# A nanobody against the SnoaL-like protein of Microbacterium agarici

Target, the SnoaL-like protein: MEINLPSDCGNAPRTIIVGEFVAKWAQGESDAVAEWLADEARWSIVGEGTHLGPRGSREAIPRITAERLDVLSIVAHGRFASCDGYLEAGTTRIAFSHVFRFAGASKSAKVAELRTYLVQTS

Starting nanobody, numbered sequentially along the chain: EVQLVESGGGLVQAGGSLRLSCAASGSISNVRAMGWYRQAPGKQRVVVASIFSDGTILYSNSVKGRFTISRDNAKNTVYLQMNSLKPEDTAVYYCWLFTKDFDMYWGQGTQVTVSS

Predicted structure:
Amino acid sequence: MEINLPSDCGNAPRTIIVGEFVAKWAQGESDAVAEWLADEARWSIVGEGTHLGPRGSREAIPRITAERLDVLSIVAHGRFASCDGYLEAGTTRIAFSHVFRFAGASKSAKVAELRTYLVQTS
Amino acid sequence: EVQLVESGGGLVQAGGSLRLSCAASGSISNVRAMGWYRQAPGKQRVVVASIFSDGTILYSNSVKGRFTISRDNAKNTVYLQMNSLKPEDTAVYYCWLFTKDFDMYWGQGTQVTVSS
């Protein structure tokens, strides 16, 4: 899989975490993604449903096998972060956005809430 | 605890090449990712390239196709091969290491200057 980060991506720990998260998510690595989720995490796939706890990652990985991930932005501030971009597989293109709420401000805090928006654009 | 030692910076003409090295010592088995970021004068630090312990590689769009990150696991060393250098690549380049315990370490930086 080809994986591209934004040219203005910072190096803060939370930005690195989001970059790793979205890369593992795009690759379908549900166990790796689960590592970031708090025990009572809520992961909403907007328009589809909400998944609880770290095992929710098994239901939240992409349904396509992507060949390319382009991350357009990563923003982090306090307990919040977001990223957006595109997944591509053949002629299929899916735009995504993830909005993260971490359980606390510390660099070791896990994700407590996550909202994912998916839009097929081709 | 992890310590990072960088080398390979210098002055080069536009279109030229440089190879940066970063040797990691200490608790190497705890590494999640290593990589490079750069800071140009008066600008924010930005990630250049990352290599994860599972071999996943991430590049900034600004260096894609020109820079290559690699790792020598036996030496716990990460490299950045920089080709087709431009004046816009002029910056201090820092090696960084991110642990499975969420700790972040940085090197002292090495200056790369690309003359027109």

All structures and changes in binding described here are computed predictions, and none has been checked by experiment.

## Step 1: R32G

The binder's R32, in CDR1, forms salt bridges with the target's E20 and E35 and rests against its W36. The predicted result of R32G is a large loss of binding.

The variant has no reliable modelled position on the target. Glycine gives up both the charge and the reach of arginine, and either could matter beside two glutamates. The starting design remains the running best.

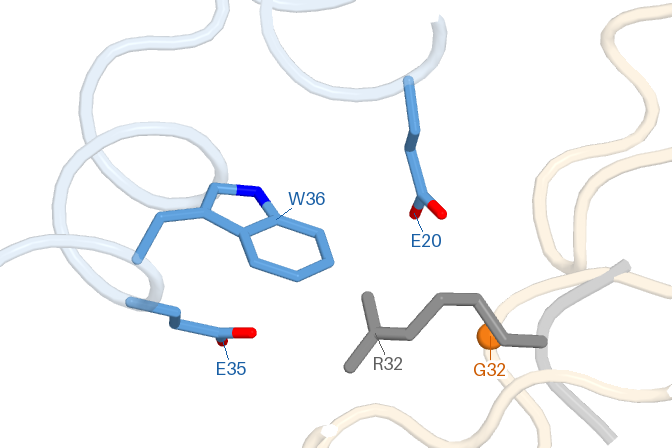
R32G near target E20, E35 and W36, with the old side chain in gray, the new one in orange and target residues in blue. Here and below, any dashes link polar atoms that lie close in one sampled model; the text goes by what most predictions agree on, which may be fewer bonds.

## Step 2: R32V

Valine replaces the same arginine, the partner of target E20, E35 and W36. This variant is predicted to bind far less tightly than the running best.

Again no dependable complex emerges. A short, branched hydrocarbon cannot pair with a carboxylate, which may explain why restoring some bulk does not help. R32 stays.

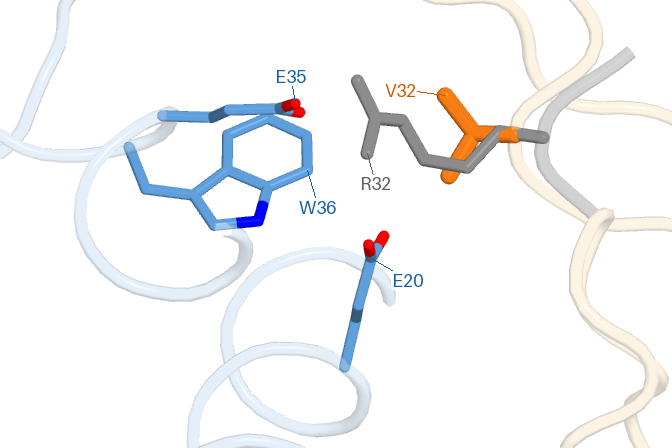
R32V with target E20, E35 and W36.

## Step 3: L58K

The binder's L58, in CDR2, lies against I3 and L5 on a strand near the target's N-terminus. In the model, the L58K variant binds much less strongly.

Its placement on the target is uncertain. Lysine brings a charge to a hydrophobic patch, where shedding water would probably be costly. The substitution is dropped.

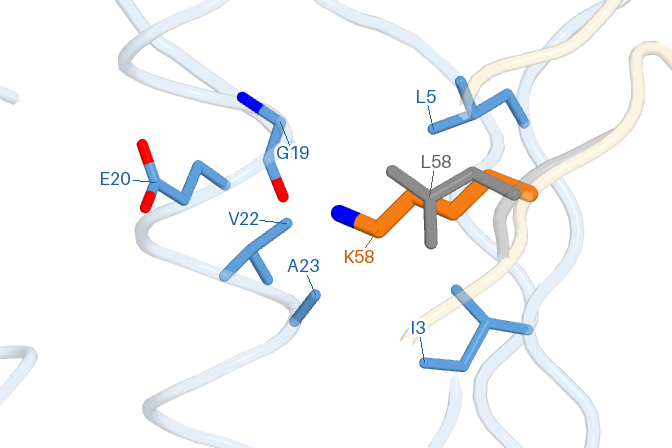
L58K laid onto the earlier design's pose, with target I3, L5, G19, E20, V22 and A23.

## Step 4: R32Y

Tyrosine takes the place of the arginine that spans target E20, E35 and W36. The sequence containing R32Y is expected to bind far more loosely.

No convincing arrangement of the two proteins is found. Tyrosine is large and can donate a hydrogen bond, so its failure suggests that the site needs positive charge as well as size. R32 is retained.

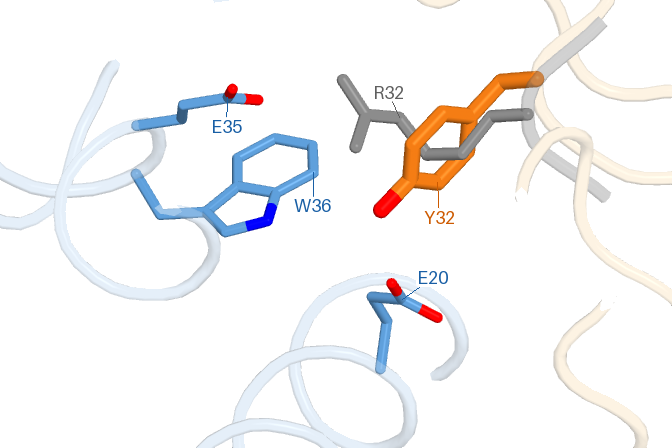
R32Y with target E20, E35 and W36.

## Step 5: L58W

Tryptophan replaces the binder leucine that meets target I3 and L5. The computed verdict on L58W is a large loss.

The model cannot settle on a complex. Tryptophan is hydrophobic, but its rigid double ring may be too broad for the space that leucine fills. The starting design still stands.

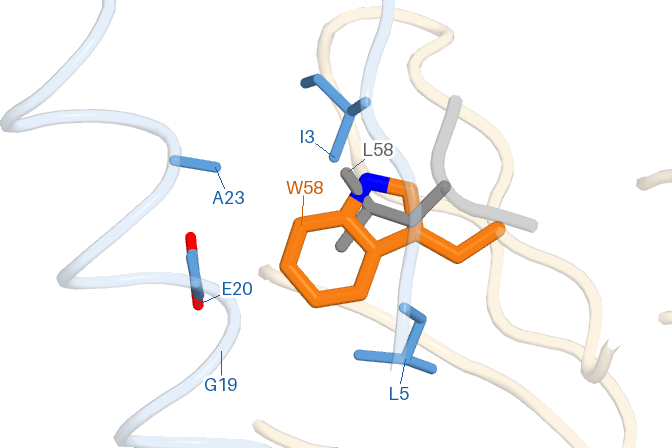
L58W with target I3, L5, G19, E20 and A23.

## Step 6: I57K

The binder's I57, in CDR2, has no consistent contact with the target. With I57K, the nanobody is predicted to bind more tightly than the running best.

The lysine only grazes target I3, but the binder's Y59 gains a main-chain hydrogen bond with that residue, adding to the one it makes with target L5. The benefit may therefore be indirect, through better pairing of the two backbones. I57K is carried forward.

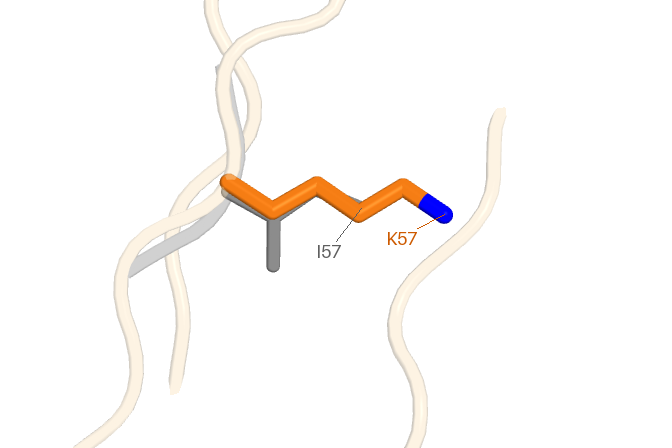
I57K, with no target residue close enough to be drawn.

## Step 7: F52Y

The binder's F52, in CDR2, leans on E20 in a target helix. The F52Y variant is computed to bind much less strongly.

Tyrosine keeps that contact and adds hydrogen bonds to the backbone of target I16 and E20. Elsewhere, the binder's V47 loses its main-chain bond to target C9 and its contact with N11, pairing with S7 instead, while binder V46 and S60 also meet S7. Making room for the hydroxyl may disturb the fit along this target loop at a cost greater than the new bonds repay. F52 stays.

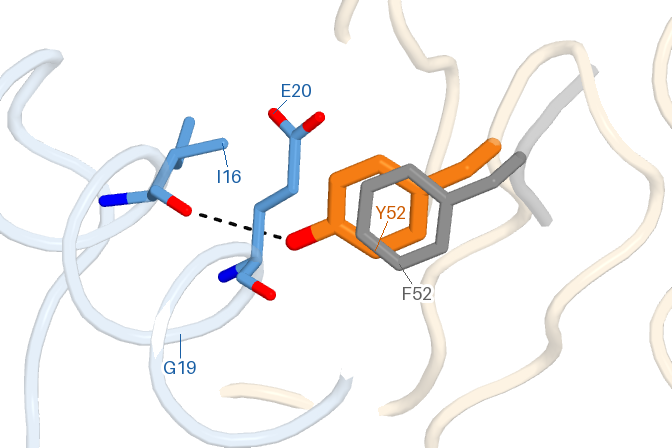
F52Y with target I16, G19 and E20.

## Step 8: T56A

In the running best, the CDR2 residue T56 hydrogen-bonds to target K24 and Q27. The sequence containing T56A is expected to bind far more loosely.

Alanine has no hydroxyl and only brushes K24. The framework shifts toward target S7 as in step 7, losing its contacts with target D8, C9 and N11. The threonine's bonds probably help hold the whole binder in register, and T56 is kept.

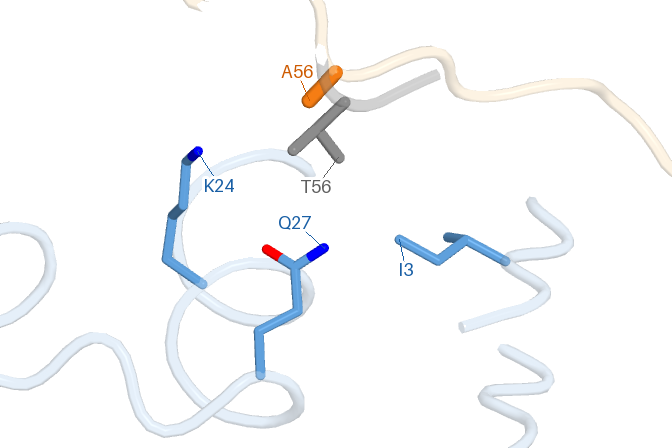
T56A with target I3, K24 and Q27.

## Step 9: L58M

The binder's L58 now touches target A23 as well as I3 and L5. The prediction for L58M is a gain in binding.

Methionine keeps I3 and L5 and reaches target G19 in place of A23, while the binder's R32 loses contact with target W36. Uncharged, unlike lysine, and slender, unlike tryptophan, methionine can plausibly adapt to the gap between the target's strand and helix. L58M joins I57K in the running best.

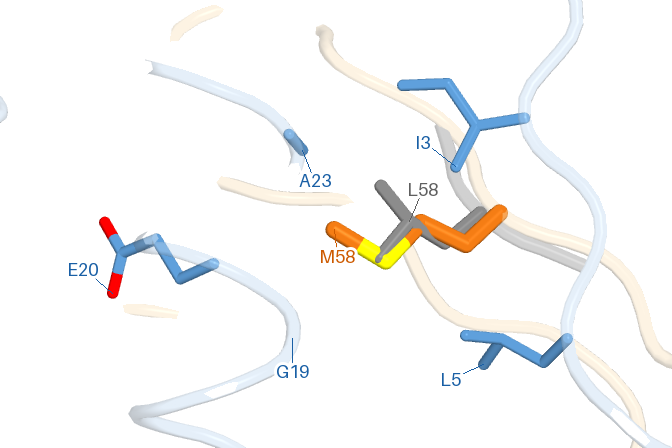
L58M with target I3, L5, G19, E20 and A23.

## Step 10: R32D

At this stage the binder's R32 lies against target E20 and forms a salt bridge with it. The R32D variant is predicted to bind far less tightly than the running best.

It yields no trustworthy complex. Aspartate would set a negative charge near the glutamate, likely turning attraction into repulsion. Like glycine, valine and tyrosine, it lacks the positive charge, and R32 remains.

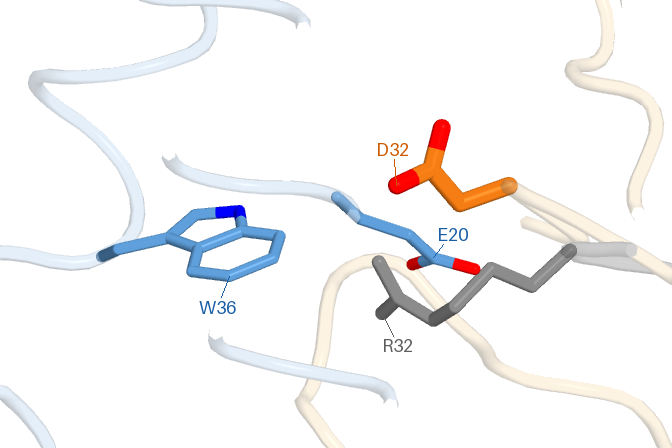
R32D with target E20 and W36.

## Step 11: F102N

The binder's F102, in CDR3, touches target I17, W36, K107 and S108, and its backbone hydrogen-bonds to K107. In the model, the F102N variant binds about as strongly.

Asparagine touches only K107 and hydrogen-bonds to its backbone. This polar contact may offset the lost packing, or the ring may contribute less than its many neighbors suggest. The running best keeps F102.

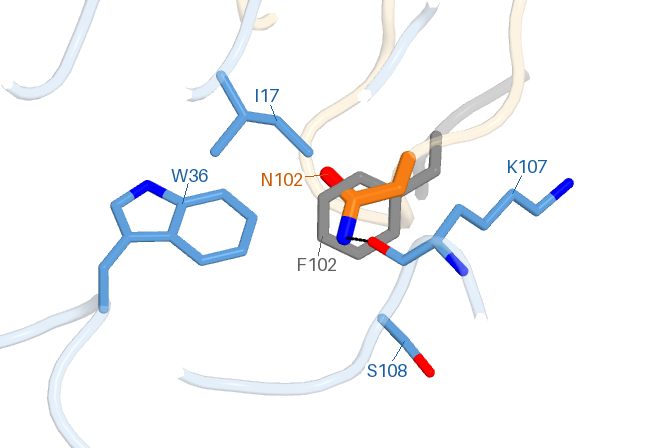
F102N with target I17, W36, K107 and S108.

## Step 12: M104Q

The binder's M104, in CDR3, sits against target N11 and I16. The sequence containing M104Q is expected to bind more tightly.

Glutamine gives up I16 but hydrogen-bonds to both the side chain and the backbone of N11. An amide of about methionine's length seems better matched to this polar loop residue.

Other contacts adjust too. Binder Q44 gains a hydrogen bond to the backbone of target D8, binder V47 trades target N11 for L5, binder M58 reaches target A23, and binder F98 leaves target I17. M104Q is carried forward with I57K and L58M.

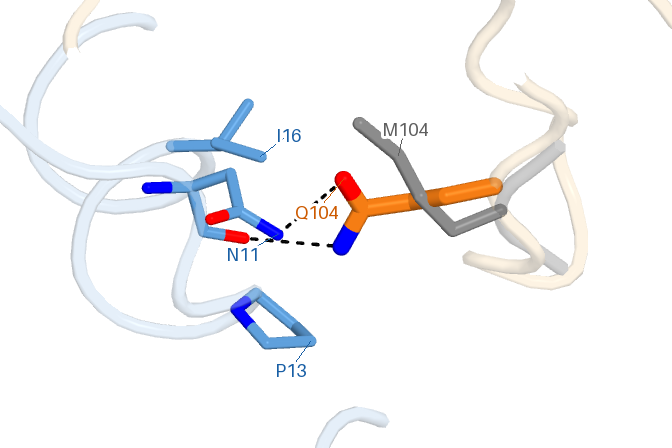
M104Q with target N11, P13 and I16.

## Step 13: Y59K

The binder's Y59, in CDR2, makes main-chain hydrogen bonds with target I3 and L5. For Y59K, the computed outcome is essentially no change.

Lysine preserves both bonds, although the binder's N61 loses one hydrogen bond to the backbone of target L5. Because position 59 works through its main chain, the side chain probably matters little. Y59 stays.

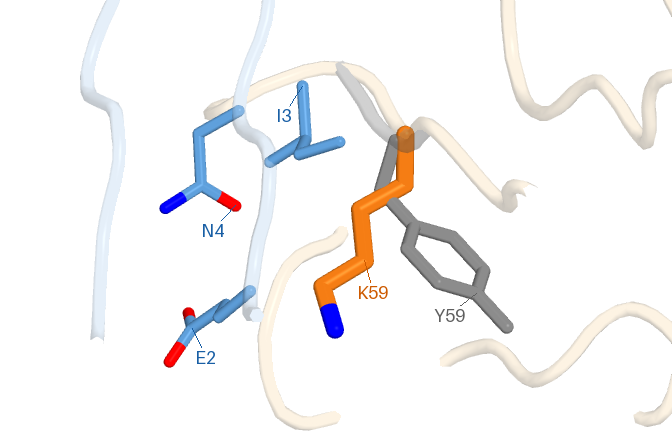
Y59K with target E2, I3 and N4.

## Step 14: F102N

F102N returns, now in the design carrying M104Q, where the phenylalanine still touches target I17, W36, K107 and S108. The variant is predicted to bind about as tightly as the running best.

Asparagine again concentrates on K107, keeping the bond from its own backbone and adding one to the backbone of the lysine. The agreement with step 11 suggests that an aromatic ring is optional here. The substitution is not adopted.

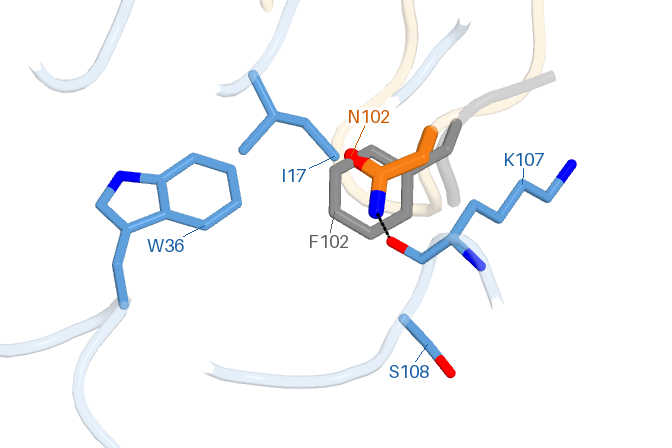
F102N with target I17, W36, K107 and S108.

## Step 15: W96Y

The binder's W96, at the base of CDR3, rests on I16 in the target helix. The W96Y variant is modelled as binding less strongly.

Tyrosine still touches I16, so the contacts alone do not explain the loss. The larger tryptophan ring may cover the isoleucine better or support the CDR3 loop. W96 is retained.

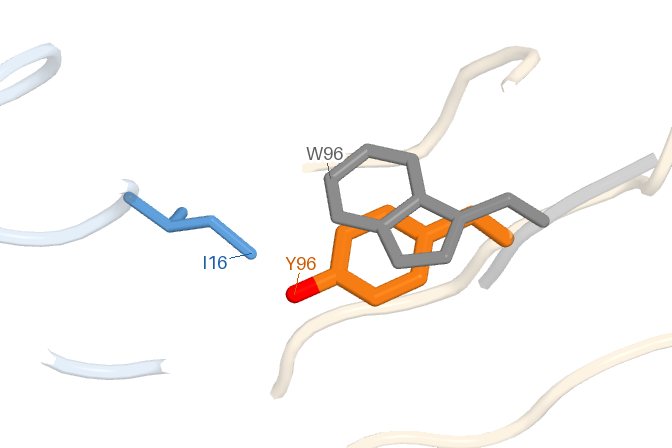
W96Y with target I16.

## Step 16: F98L

The binder's F98, in CDR3, also lies against target I16. The sequence containing F98L is expected to bind with about the same tightness.

Leucine makes only a glancing contact with I16, while the binder's F102 picks up that residue and leaves target S108. The neighboring ring may compensate for the smaller side chain. The running best is unchanged.

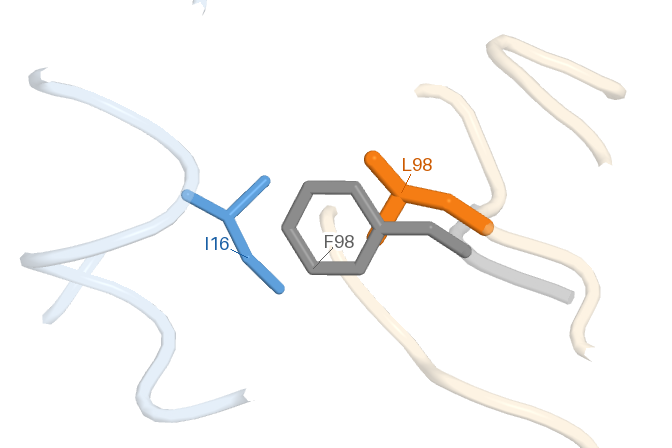
F98L with target I16.

## Step 17: T99N

The binder's T99, in CDR3, makes no lasting contact with the target. The prediction for T99N is no appreciable change in binding.

Asparagine finds no steady partner either. Exchanging small polar residues away from the contact surface would be expected to do little, and T99 stays.

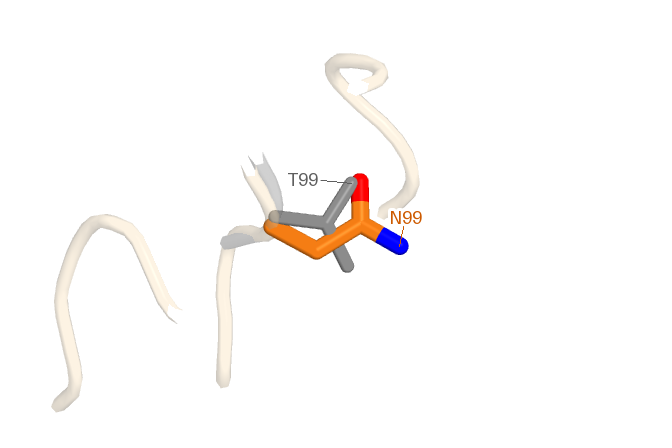
T99N, with no target residue near enough to be drawn.

## Step 18: F98Y

Tyrosine replaces the binder phenylalanine that meets target I16. This variant is predicted to bind about as tightly as the running best.

The ring keeps its contact with I16, the hydroxyl gains no hydrogen bond to the target, and the binder's F102 loses touch with target I17. Taken with step 16, this suggests that position 98 tolerates some variation in size and shape. F98 is kept.

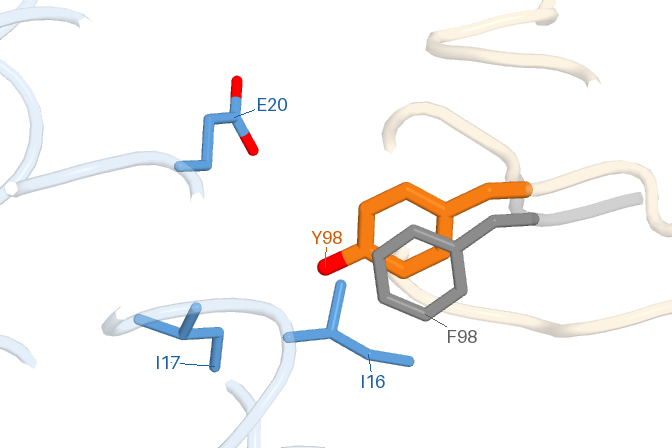
F98Y with target I16, I17 and E20.

## The final design

The best design overall carries I57K, L58M and M104Q. It is predicted to bind far better than the starting nanobody, and its interface is modelled with confidence.

Final sequence: EVQLVESGGGLVQAGGSLRLSCAASGSISNVRAMGWYRQAPGKQRVVVASIFSDGTKMYSNSVKGRFTISRDNAKNTVYLQMNSLKPEDTAVYYCWLFTKDFDQYWGQGTQVTVSS

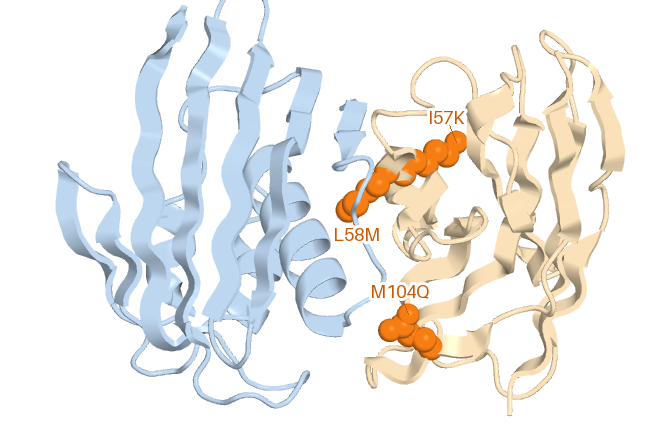
The whole final complex, with the target in pale blue, the binder in pale orange and the side chains that differ from the start as orange spheres.

## What this target wants from a binder

Along the target's N-terminal strand and loop, the predictions favor backbone pairing: binder Y59 with target I3 and L5, binder N61 with target L5, and binder V47 with target C9. Lysine at binder position 57 appears to assist this pairing. Position 58 does best with a flexible, uncharged hydrophobic side chain, methionine ahead of leucine, and position 104 with a glutamine that can hydrogen-bond to target N11.

On the target's helical surface, the predictions favor arginine at binder position 32 and phenylalanine at 52, both meeting target E20. They also favor the hydroxyl of binder T56 near target K24, and binder W96 against target I16. Salt bridges from binder D54 to target K24 and from binder D103 to target K107 are present in both the starting and final models, but no substitution tests them. Binder positions 59, 98, 99 and 102 accept the replacements tried with little predicted effect.

The changes to avoid are removing or reversing the charge at binder position 32, placing a charge or a bulky ring at 58, adding a hydroxyl at 52, removing the one at 56, and shrinking the ring at 96. As F52Y suggests, new local hydrogen bonds may be worth little if the target's loop from S7 to N11 slips out of register with the binder's framework.